Mutating an antibody Fv against a GntR-type HTH domain from Dactylosporangium siamense

The target is an HTH gntR-type domain-containing protein, and the sequence shown may be one domain of it: MSLHIYLAGMVDPDGPIPVYVQIADIIQQRIEAGELQPNRPIPSELALQQEFGVARGTARRAVELLRDRGLVFTVPQRGTFVVDGPPRHQ

The starting binder is an antibody Fv, a heavy-chain variable domain paired with a light-chain one: VH: QVQLQESGPGLVKPSQTLSLSCTVSGGSITTSGRRWSWIRQYPGKGLEWIGYITYDGYTRYNPSLKSRITISQHTSENQFSLKLNSVTVADTAVYYCARAKLGSYGTSYLDIWGQGTMVTVSS VL: QSVLTQPPSASGSPGQSVTISCTGTSSNIGRGNSVSWYQHHPGKAPKLIISEVSKRPSGVPDRFSGSKSGNTASLTVSGLQAEDEAEYYCSSTTRYTPTVFGGGTKLTVL

Predicted starting complex, target first:
């Protein structure tokens, strides 16, 4: 387990930033780093609960924020996927 | 019920910064599922999306204007703002603030608009 | 130049139907339910009349309808009334492209 992956998976429940915002920021960083690829799923709400030790509502709210930011989109009954940004070969 | 109103100077000199505010009433800019947007309309017609801010402060800008735009939120005043640096006569337009709601599969639409404010860039 | 192409004008007599086209590409209009239509009377705020190709917001009369085929969206106004005289803009927002607009169509009621 690399140090940066472990630190990136940690949230601070006692800080001024809401935990669901911290989760959304972590997932955004994984998208930007290429760890989560365009048109591929992000972790499910259940997987996010397990990874970050948070309630279902907190994981759901993080995914809602990622959608608000335009970073992911949800396909009902299939999952939530990384937005395929402007094609590189526009 | 939700209403948006633009405010700011109607005349700006070239090379200066255009600054506008949008006041939201009848609802909160901290509501999720919304993108608080700026759009402008050139003389004659022609609409151009400028950018948006989400309730948590995340911004997305039109690439053609990105280097000159700052959109900010002012949650205590229930406002969001636009700054456009280094303006020229080409920036003369009616500026609208608007609320976008999310549709399916990464789509969105502008369900509530302000009335618009005319900004003229002239010496 | 606007990204989406609309005719600059359209007209019809009271009680008739008029259709306004909006043509884009497979990256915008052609993708999903990306299309919205706005009605703009001079001096007033623009008003959303169609979202997601064909959905009418509450309070929009059912004589307004939207559709698309391929990369062309259409707004149809049936039972044309004097208050429908306005400028109409199409728009598209997708996961690929931020919001883009048509150039607008001036609808005249004869």
């Amino acid at each position: 387990m690399s140090l940066h992956i472990y630190l990136a998976g940690m949230v601070d429940p006692d800080g001024p930033i809401p935990v669901y915002v911290q989760i959304a920021d972590i997932i955004q960083q994984r998208i930007e780093a290429g760890e989560l690829q365009p048109n591929r799923p992000i972790p499910s709400e259940l997987a996010l609960q397990q990874e970050f030790g948070v309630a279902r509502g907190t994981a759901r709210r993080a995914v809602e924020l990622l959608r608000d930011r335009g970073l992911v989109f949800t396909v009902p009954q299939r999952g939530t996927f990384v937005v395929d940004g402007p094609p590189r070969h526009q | 019920q939700v209403q948006l109103q633009e405010s700011g100077p109607g005349l700006v000199k070239p090379s200066q910064t255009l600054s506008l505010s949008c006041t939201v009433s009848g609802g909160s800019i901290t509501t999720s599922g919304r993108r608080w947007s700026w759009i402008r309309q050139y003389p004659g017609k022609g609409l151009e999306w400028i950018g948006y801010i989400t309730y948590d402060g995340y911004t997305r800008y039109n690439p053609s204007l990105k280097s000159r735009i700052t959109i900010s939120q002012h949650t205590s005043e229930n406002q969001f703002s636009l700054k456009l640096n280094s303006v020229t006569v080409a920036d003369t337009a009616v500026y609208y603030c608007a609320r976008a709601k999310l549709g399916s599969y990464g789509t969105s639409y502008l369900d509530i608009w302000g009335q618009g404010t005319m900004v003229t860039v002239s010496s | 130049q606007s990204v989406l192409t609309q005719p600059p004008s359209a007209s019809g007599s009271p009680g008739q139907s008029v259709t306004i086209s909006c043509t884009g590409t497979s990256s915008n209009i052609g993708r999903g339910n990306s299309v919205s239509w706005y009605q703009h009377h001079p001096g007033k705020a623009p008003k959303l009349i169609i979202s997601e190709v064909s959905k009418r917001p509450s309070g929009v009369p059912d004589r307004f309808s939207g559709s698309k085929s391929g990369n062309t969206a259409s707004l149809t106004v049936s039972g044309l009334q004097a208050e429908d005289e306005a400028e109409y803009y199409c728009s598209s927002t997708t996961r690929y492209t931020p919001t883009v607009f048509g150039g607008g169509t001036k609808l005249t009621v004869l």

Domains of this family typically bind DNA. Binder residues carry the prefix H: or L: for their chain and are numbered sequentially along it, not by an antibody scheme; residues without a prefix belong to the target. All structures and binding outcomes here are computed predictions, and only experiments could confirm them.

The site combines a helix end, a strand and nearby loops. On the helices lie Tyr20, Leu65 and the charged run Arg67, Asp68 and Arg69. The strand offers Phe73, Thr74 and Val75 and leads into Pro76, while a separate loop presents Asp84 and Gly85. In the starting model, CDR-H1 and CDR-H2 cover the helices. The backbone of H:Gly33 hydrogen-bonds to Asp68, and the side chains of H:Arg35 and H:Tyr52 hydrogen-bond to target backbone at Arg67, Asp68 and Arg69. H:Asp56 forms a salt bridge with Arg69. CDR-H3 reaches the strand, and CDR-L3 lies near Phe73 and Asp84.

The first variant carries H:Tyr105Pro, a mutation in CDR-H3. It is predicted to bind more weakly than the starting design, which stays the running best. The original tyrosine rests against Val75 and Pro76, a largely nonpolar patch that suits an aromatic ring. The model does not place the proline reliably, so its own contacts cannot be read. A likely reason for the fall is that proline is smaller and has no aromatic ring to cover that patch.

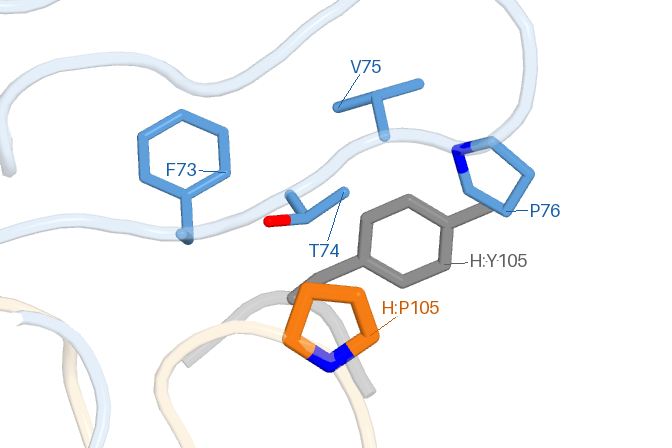
H:Tyr105Pro in close-up, with the old side chain in gray, the new one in orange, and the target's Phe73, Thr74, Val75 and Pro76 in blue. In every panel, a dashed line is a polar contact in that particular model; the text follows the consensus of the predictions, so the two can differ.

The next variant combines three heavy-chain mutations: H:Arg34Pro in CDR-H1, and H:Tyr55Phe and H:Tyr58Ile in CDR-H2. Predicted affinity falls by a large margin, and the running best is unchanged. Before the change, H:Arg34 makes only slight contact with Asp68, H:Tyr55 hydrogen-bonds to Tyr20 and lies against Tyr20 and Leu65, and H:Tyr58 covers Arg69. None of the replacements has a dependable modelled position. Phenylalanine lacks tyrosine's hydroxyl and isoleucine lacks its ring, so either could plausibly cost something, but the mutations came together and the loss cannot be assigned to one of them.

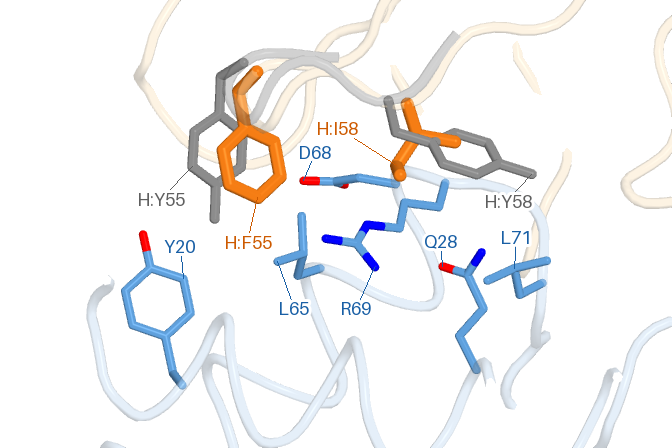
H:Tyr58Ile and H:Tyr55Phe, with the variant laid onto the earlier design's pose, near the target's Tyr20, Gln28, Leu65, Asp68, Arg69 and Leu71.

Another triple variant brings H:Leu102Val and H:Ser104Asp in CDR-H3 together with L:Thr97Met in CDR-L3. It outperforms the starting design in silico, and all three mutations are carried forward in the new running best. H:Leu102 had rested on Arg67 and Asp68; the smaller valine just grazes Arg67. H:Ser104 had no lasting contact, whereas the aspartate sits against Pro76. Position L:97 has no stable contact before or after. Nearby, the backbone of H:Tyr105 gains a hydrogen bond to the backbone of Thr74, and L:Arg95 moves from Phe73 to Asp84, where it forms a salt bridge. In exchange, H:Tyr55 loses its packing on Tyr20, and L:Tyr96 its packing on Asp84. The new contacts may outweigh the lost ones, but no single mutation can claim the credit.

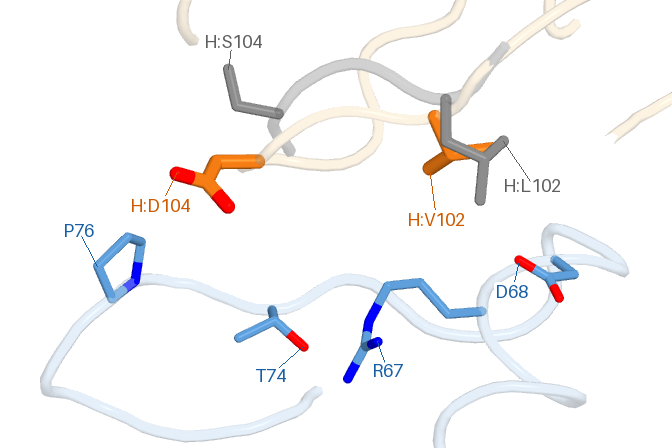
H:Leu102Val and H:Ser104Asp in close-up, near the target's Arg67, Asp68, Thr74 and Pro76.

H:Tyr55Met, in CDR-H2, is tried alone on this new background. Predicted affinity is essentially unchanged, and the running best stays in place. The tyrosine hydrogen-bonds to Tyr20 and lies against Leu65; methionine gives up that hydrogen bond but packs on Tyr20 instead. Elsewhere, H:Ser32 picks up a hydrogen bond to Glu64, L:Arg95 trades its packing on Asp84 for packing on Phe73, and L:Tyr96 packs on Asp84 again. Methionine is large and nonpolar, which probably lets it replace some of the tyrosine's contact with this surface.

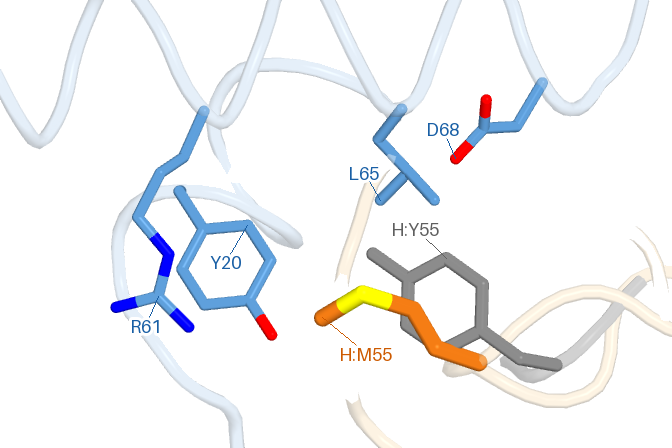
H:Tyr55Met in close-up, near the target's Tyr20, Arg61, Leu65 and Asp68.

Its neighbor in the same loop is the site of H:Asp56Ala. This variant underperforms the running best in silico and is not kept. H:Asp56 pairs its negative charge with the positive charge of Arg69 and also rests on Leu65. Alanine can do no more than brush Arg69 and a scattering of residues in the loops beyond, from Gly70 and Leu71 to Gly85, Pro86, Pro87 and Gln90. The binder is also modelled in a different pose, so the comparison is not purely local. Still, losing the charge that matches Arg69 is a reasonable explanation.

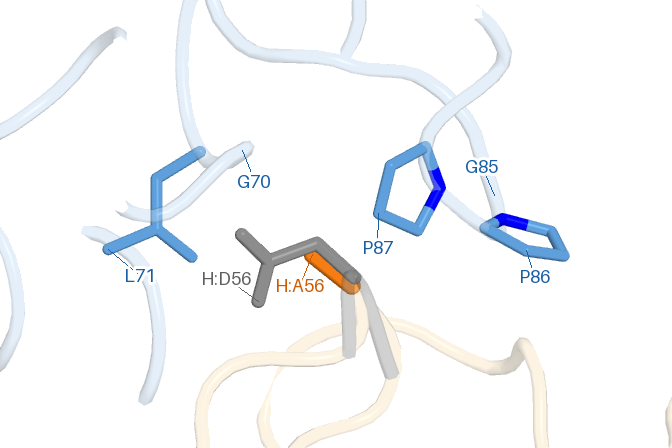
H:Asp56Ala, with the old binder laid onto the new pose, near the target's Gly70, Leu71, Gly85, Pro86 and Pro87.

H:Tyr58Asp places an acidic residue in CDR-H2, where a tyrosine lies over Arg69. The mutation is predicted to destabilize the complex severely, so the running best stands. The aspartate has no trustworthy modelled position, which leaves its contacts unknown. Its negative charge might seem a good match for Arg69, but it is much smaller than tyrosine and has no ring; the likely lesson is that charge alone does not replace that broad aromatic surface.

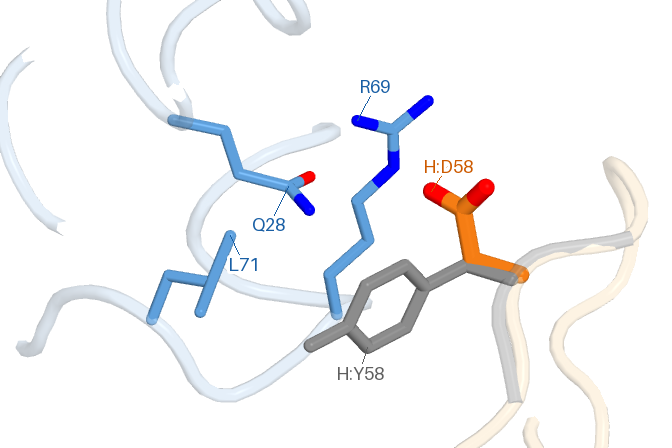
H:Tyr58Asp, with the variant laid onto the earlier design's pose, near the target's Gln28, Arg69 and Leu71.

In CDR-H3, the valine introduced earlier is now replaced by proline: H:Val102Pro. The variant is predicted to bind more weakly than the running best, which is retained. At position 102 itself little changes, from a light touch on Arg67 to light touches on Arg67 and Asp68. The difference lies farther along the loop, where H:Asp104 and H:Tyr105 lose their packing on Pro76 and the backbone hydrogen bond between H:Tyr105 and Thr74 disappears. The harm therefore probably comes through these neighbors.

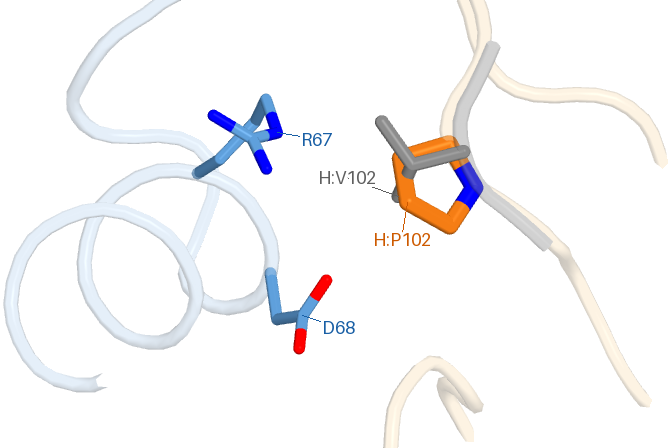
H:Val102Pro in close-up, near the target's Arg67 and Asp68.

On the light chain, L:Arg95Lys swaps one positively charged residue for another in CDR-L3. Predicted affinity stays about level, and the mutation is not carried forward. The arginine packs on Asp84, forms a salt bridge with it, and hydrogen-bonds through its side chain to the backbone of Gly85. The lysine is modelled resting on Gly85 without those polar contacts. Keeping a positive charge near Asp84 may be enough to hold the prediction steady, though the contacts alone would suggest a loss.

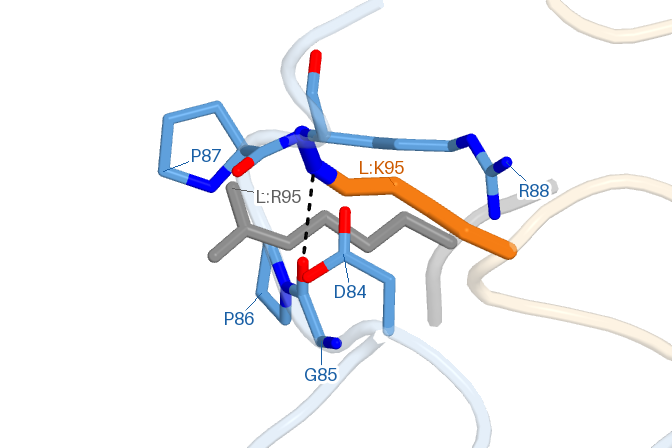
L:Arg95Lys in close-up, near the target's Asp84, Gly85, Pro86, Pro87 and Arg88.

The mutation H:Thr54Ile sits in CDR-H2, above Asp68 and Arg69. It is predicted to stabilize the complex relative to the running best, and it is carried forward. Threonine meets those two residues only lightly, while isoleucine packs against both. Since isoleucine is larger and less polar, the likely gain is better coverage of the parts of these side chains that are not charged.

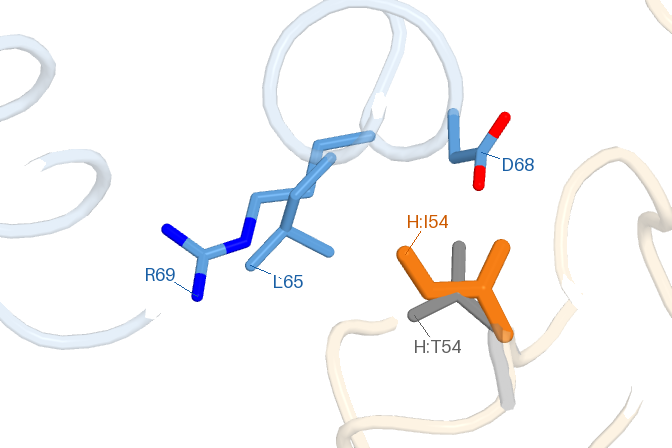
H:Thr54Ile in close-up, near the target's Leu65, Asp68 and Arg69.

H:Tyr58Asp is now tested again, this time with isoleucine at H:54. Its predicted affinity is far lower than that of the running best, which does not change. Here the aspartate does have a modelled position, still against Arg69, while the binder shifts somewhat and L:Arg95 gains packing on Phe73. Those contacts do not account for so large a drop. The smaller side chain and the missing aromatic ring remain the most plausible reasons.

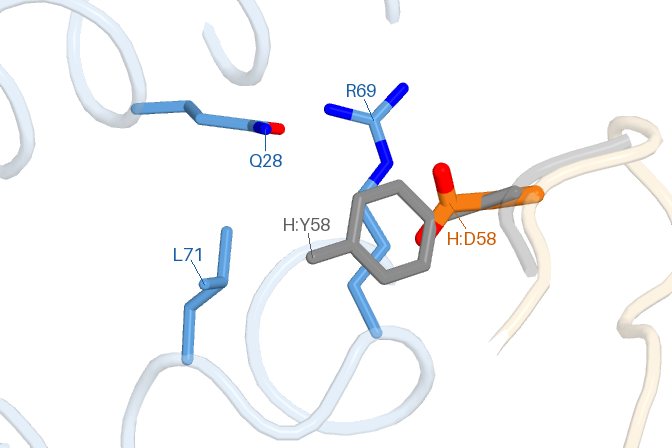
H:Tyr58Asp in close-up on the later background, near the target's Gln28, Arg69 and Leu71.

L:Gly32Pro changes a CDR-L1 position that has no stable contact with the target. The variant outperforms the running best in silico and replaces it. Proline does not establish a contact of its own either. The one recorded gain is at L:Arg95, whose side chain now hydrogen-bonds to the backbone of Asp84. Any benefit is therefore presumably indirect, and the contacts do not show how it arises.

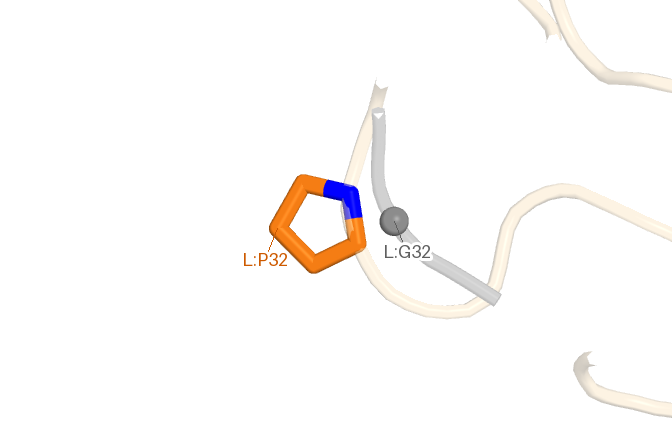
L:Gly32Pro in close-up, with no target residue near enough to be drawn.

Also in CDR-L1, L:Asn28Asp exchanges a neutral polar side chain for a negatively charged one of similar size. It is predicted to bind about as tightly as the running best, and it is not adopted. Neither residue holds a lasting contact with the target, so a small effect is unsurprising.

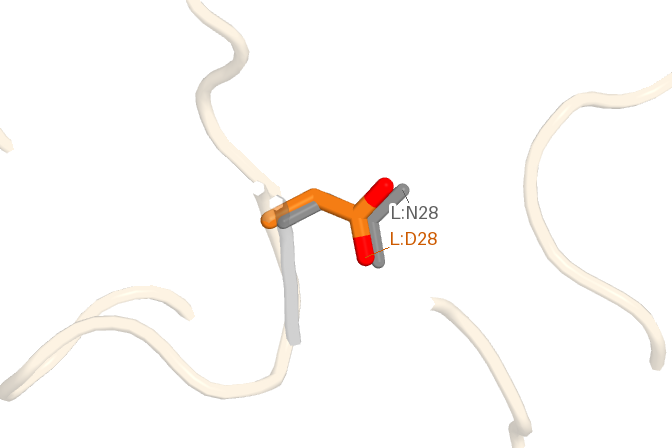
L:Asn28Asp in close-up, with no target residue near enough to be drawn.

H:Tyr105Gln returns to the CDR-H3 tyrosine at the strand. Predicted affinity drops sharply, and the running best is kept. The tyrosine packs on Val75 and Pro76 and shares a backbone-to-backbone hydrogen bond with Thr74. Glutamine loses that bond and only skims Phe73, Thr74 and Val75. H:Asp104 also leaves Pro76, and L:Arg95 loses its hydrogen bond to the backbone of Asp84; a new hydrogen bond from the H:Arg60 side chain to the backbone of Gly70 does not compensate. Glutamine is polar and not aromatic, which probably suits this nonpolar patch poorly.

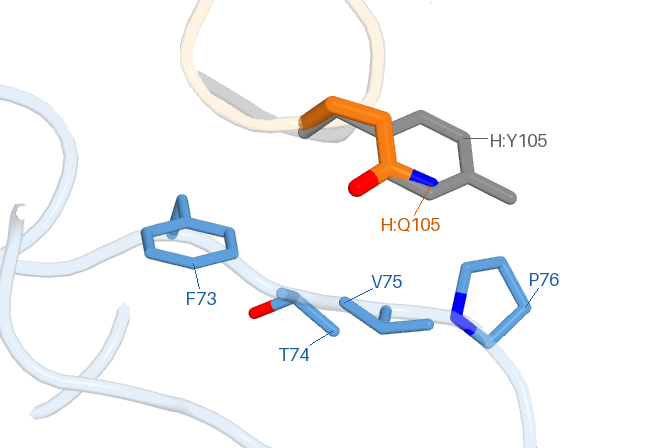
H:Tyr105Gln in close-up, near the target's Phe73, Thr74, Val75 and Pro76.

H:Gly33His gives a side chain to a CDR-H1 position that had been working through its backbone alone. The variant matches the running best in silico but does not displace it. The backbone hydrogen bond to Asp68 survives, and the histidine adds a second hydrogen bond to Asp68 and packs on Glu64. Why these additions bring no predicted gain is not evident from the contacts.

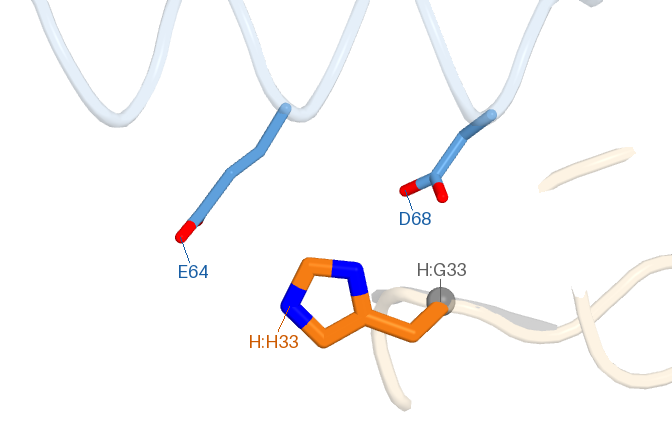
H:Gly33His in close-up, near the target's Glu64 and Asp68.

The last variant joins H:Ile54Val and H:Tyr55Met in CDR-H2 with H:Asp104Asn in CDR-H3. Its predicted affinity is roughly equal to that of the running best, so none of the three is adopted. Valine, like isoleucine, packs on Asp68 and Arg69. Methionine replaces packing on Leu65 with faint touches on Tyr20, Leu65 and Asp68. Asparagine stays against Pro76, while L:Arg95 loses its hydrogen bond to the backbone of Asp84. The substitutes probably resemble the originals closely enough in size to serve, though opposing effects could be hidden in the combination.

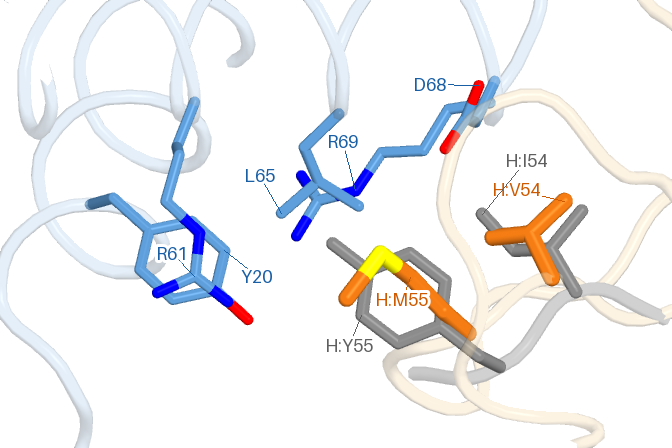
H:Ile54Val and H:Tyr55Met in close-up, near the target's Tyr20, Arg61, Leu65, Asp68 and Arg69.

The overall best is therefore the design carrying H:Leu102Val, H:Ser104Asp, L:Thr97Met, H:Thr54Ile and L:Gly32Pro, with a predicted affinity far higher than that of the starting design: VH: QVQLQESGPGLVKPSQTLSLSCTVSGGSITTSGRRWSWIRQYPGKGLEWIGYIIYDGYTRYNPSLKSRITISQHTSENQFSLKLNSVTVADTAVYYCARAKVGDYGTSYLDIWGQGTMVTVSS VL: QSVLTQPPSASGSPGQSVTISCTGTSSNIGRPNSVSWYQHHPGKAPKLIISEVSKRPSGVPDRFSGSKSGNTASLTVSGLQAEDEAEYYCSSTTRYMPTVFGGGTKLTVL

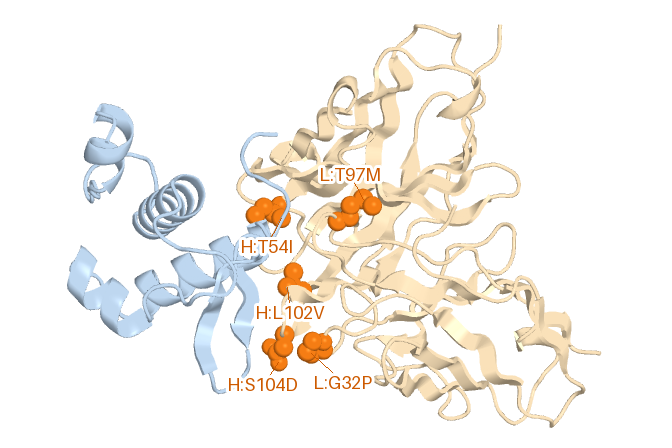
The whole final complex, with the target in pale blue, the binder in pale orange, and the side chains that differ from the start as orange spheres.

What, then, does this target want from a binder? The predictions favor aromatic side chains at two places above all. H:105 calls for tyrosine against Val75 and Pro76, since both proline and glutamine do worse there. H:58 calls for tyrosine over Arg69, since aspartate fails on two backgrounds; isoleucine was tried only in a losing combination. At H:56, an acidic residue facing Arg69 is favored over alanine. At H:54, a branched nonpolar side chain covers Asp68 and Arg69 better than threonine, with isoleucine the clearest choice and valine apparently close.

Other positions are more forgiving. H:55 accepts methionine in place of tyrosine, and L:95 accepts lysine in place of arginine, so a positive charge near Asp84 seems sufficient. H:33 tolerates histidine while its backbone bond to Asp68 persists. H:104 may benefit from a side chain that reaches Pro76, but aspartate arrived there with other mutations, and so its own share is unknown. The predictions advise against proline at H:102, where neighboring contacts with the strand are lost, yet they favor proline at L:32, away from the interface. The value of a proline here depends on where it is placed.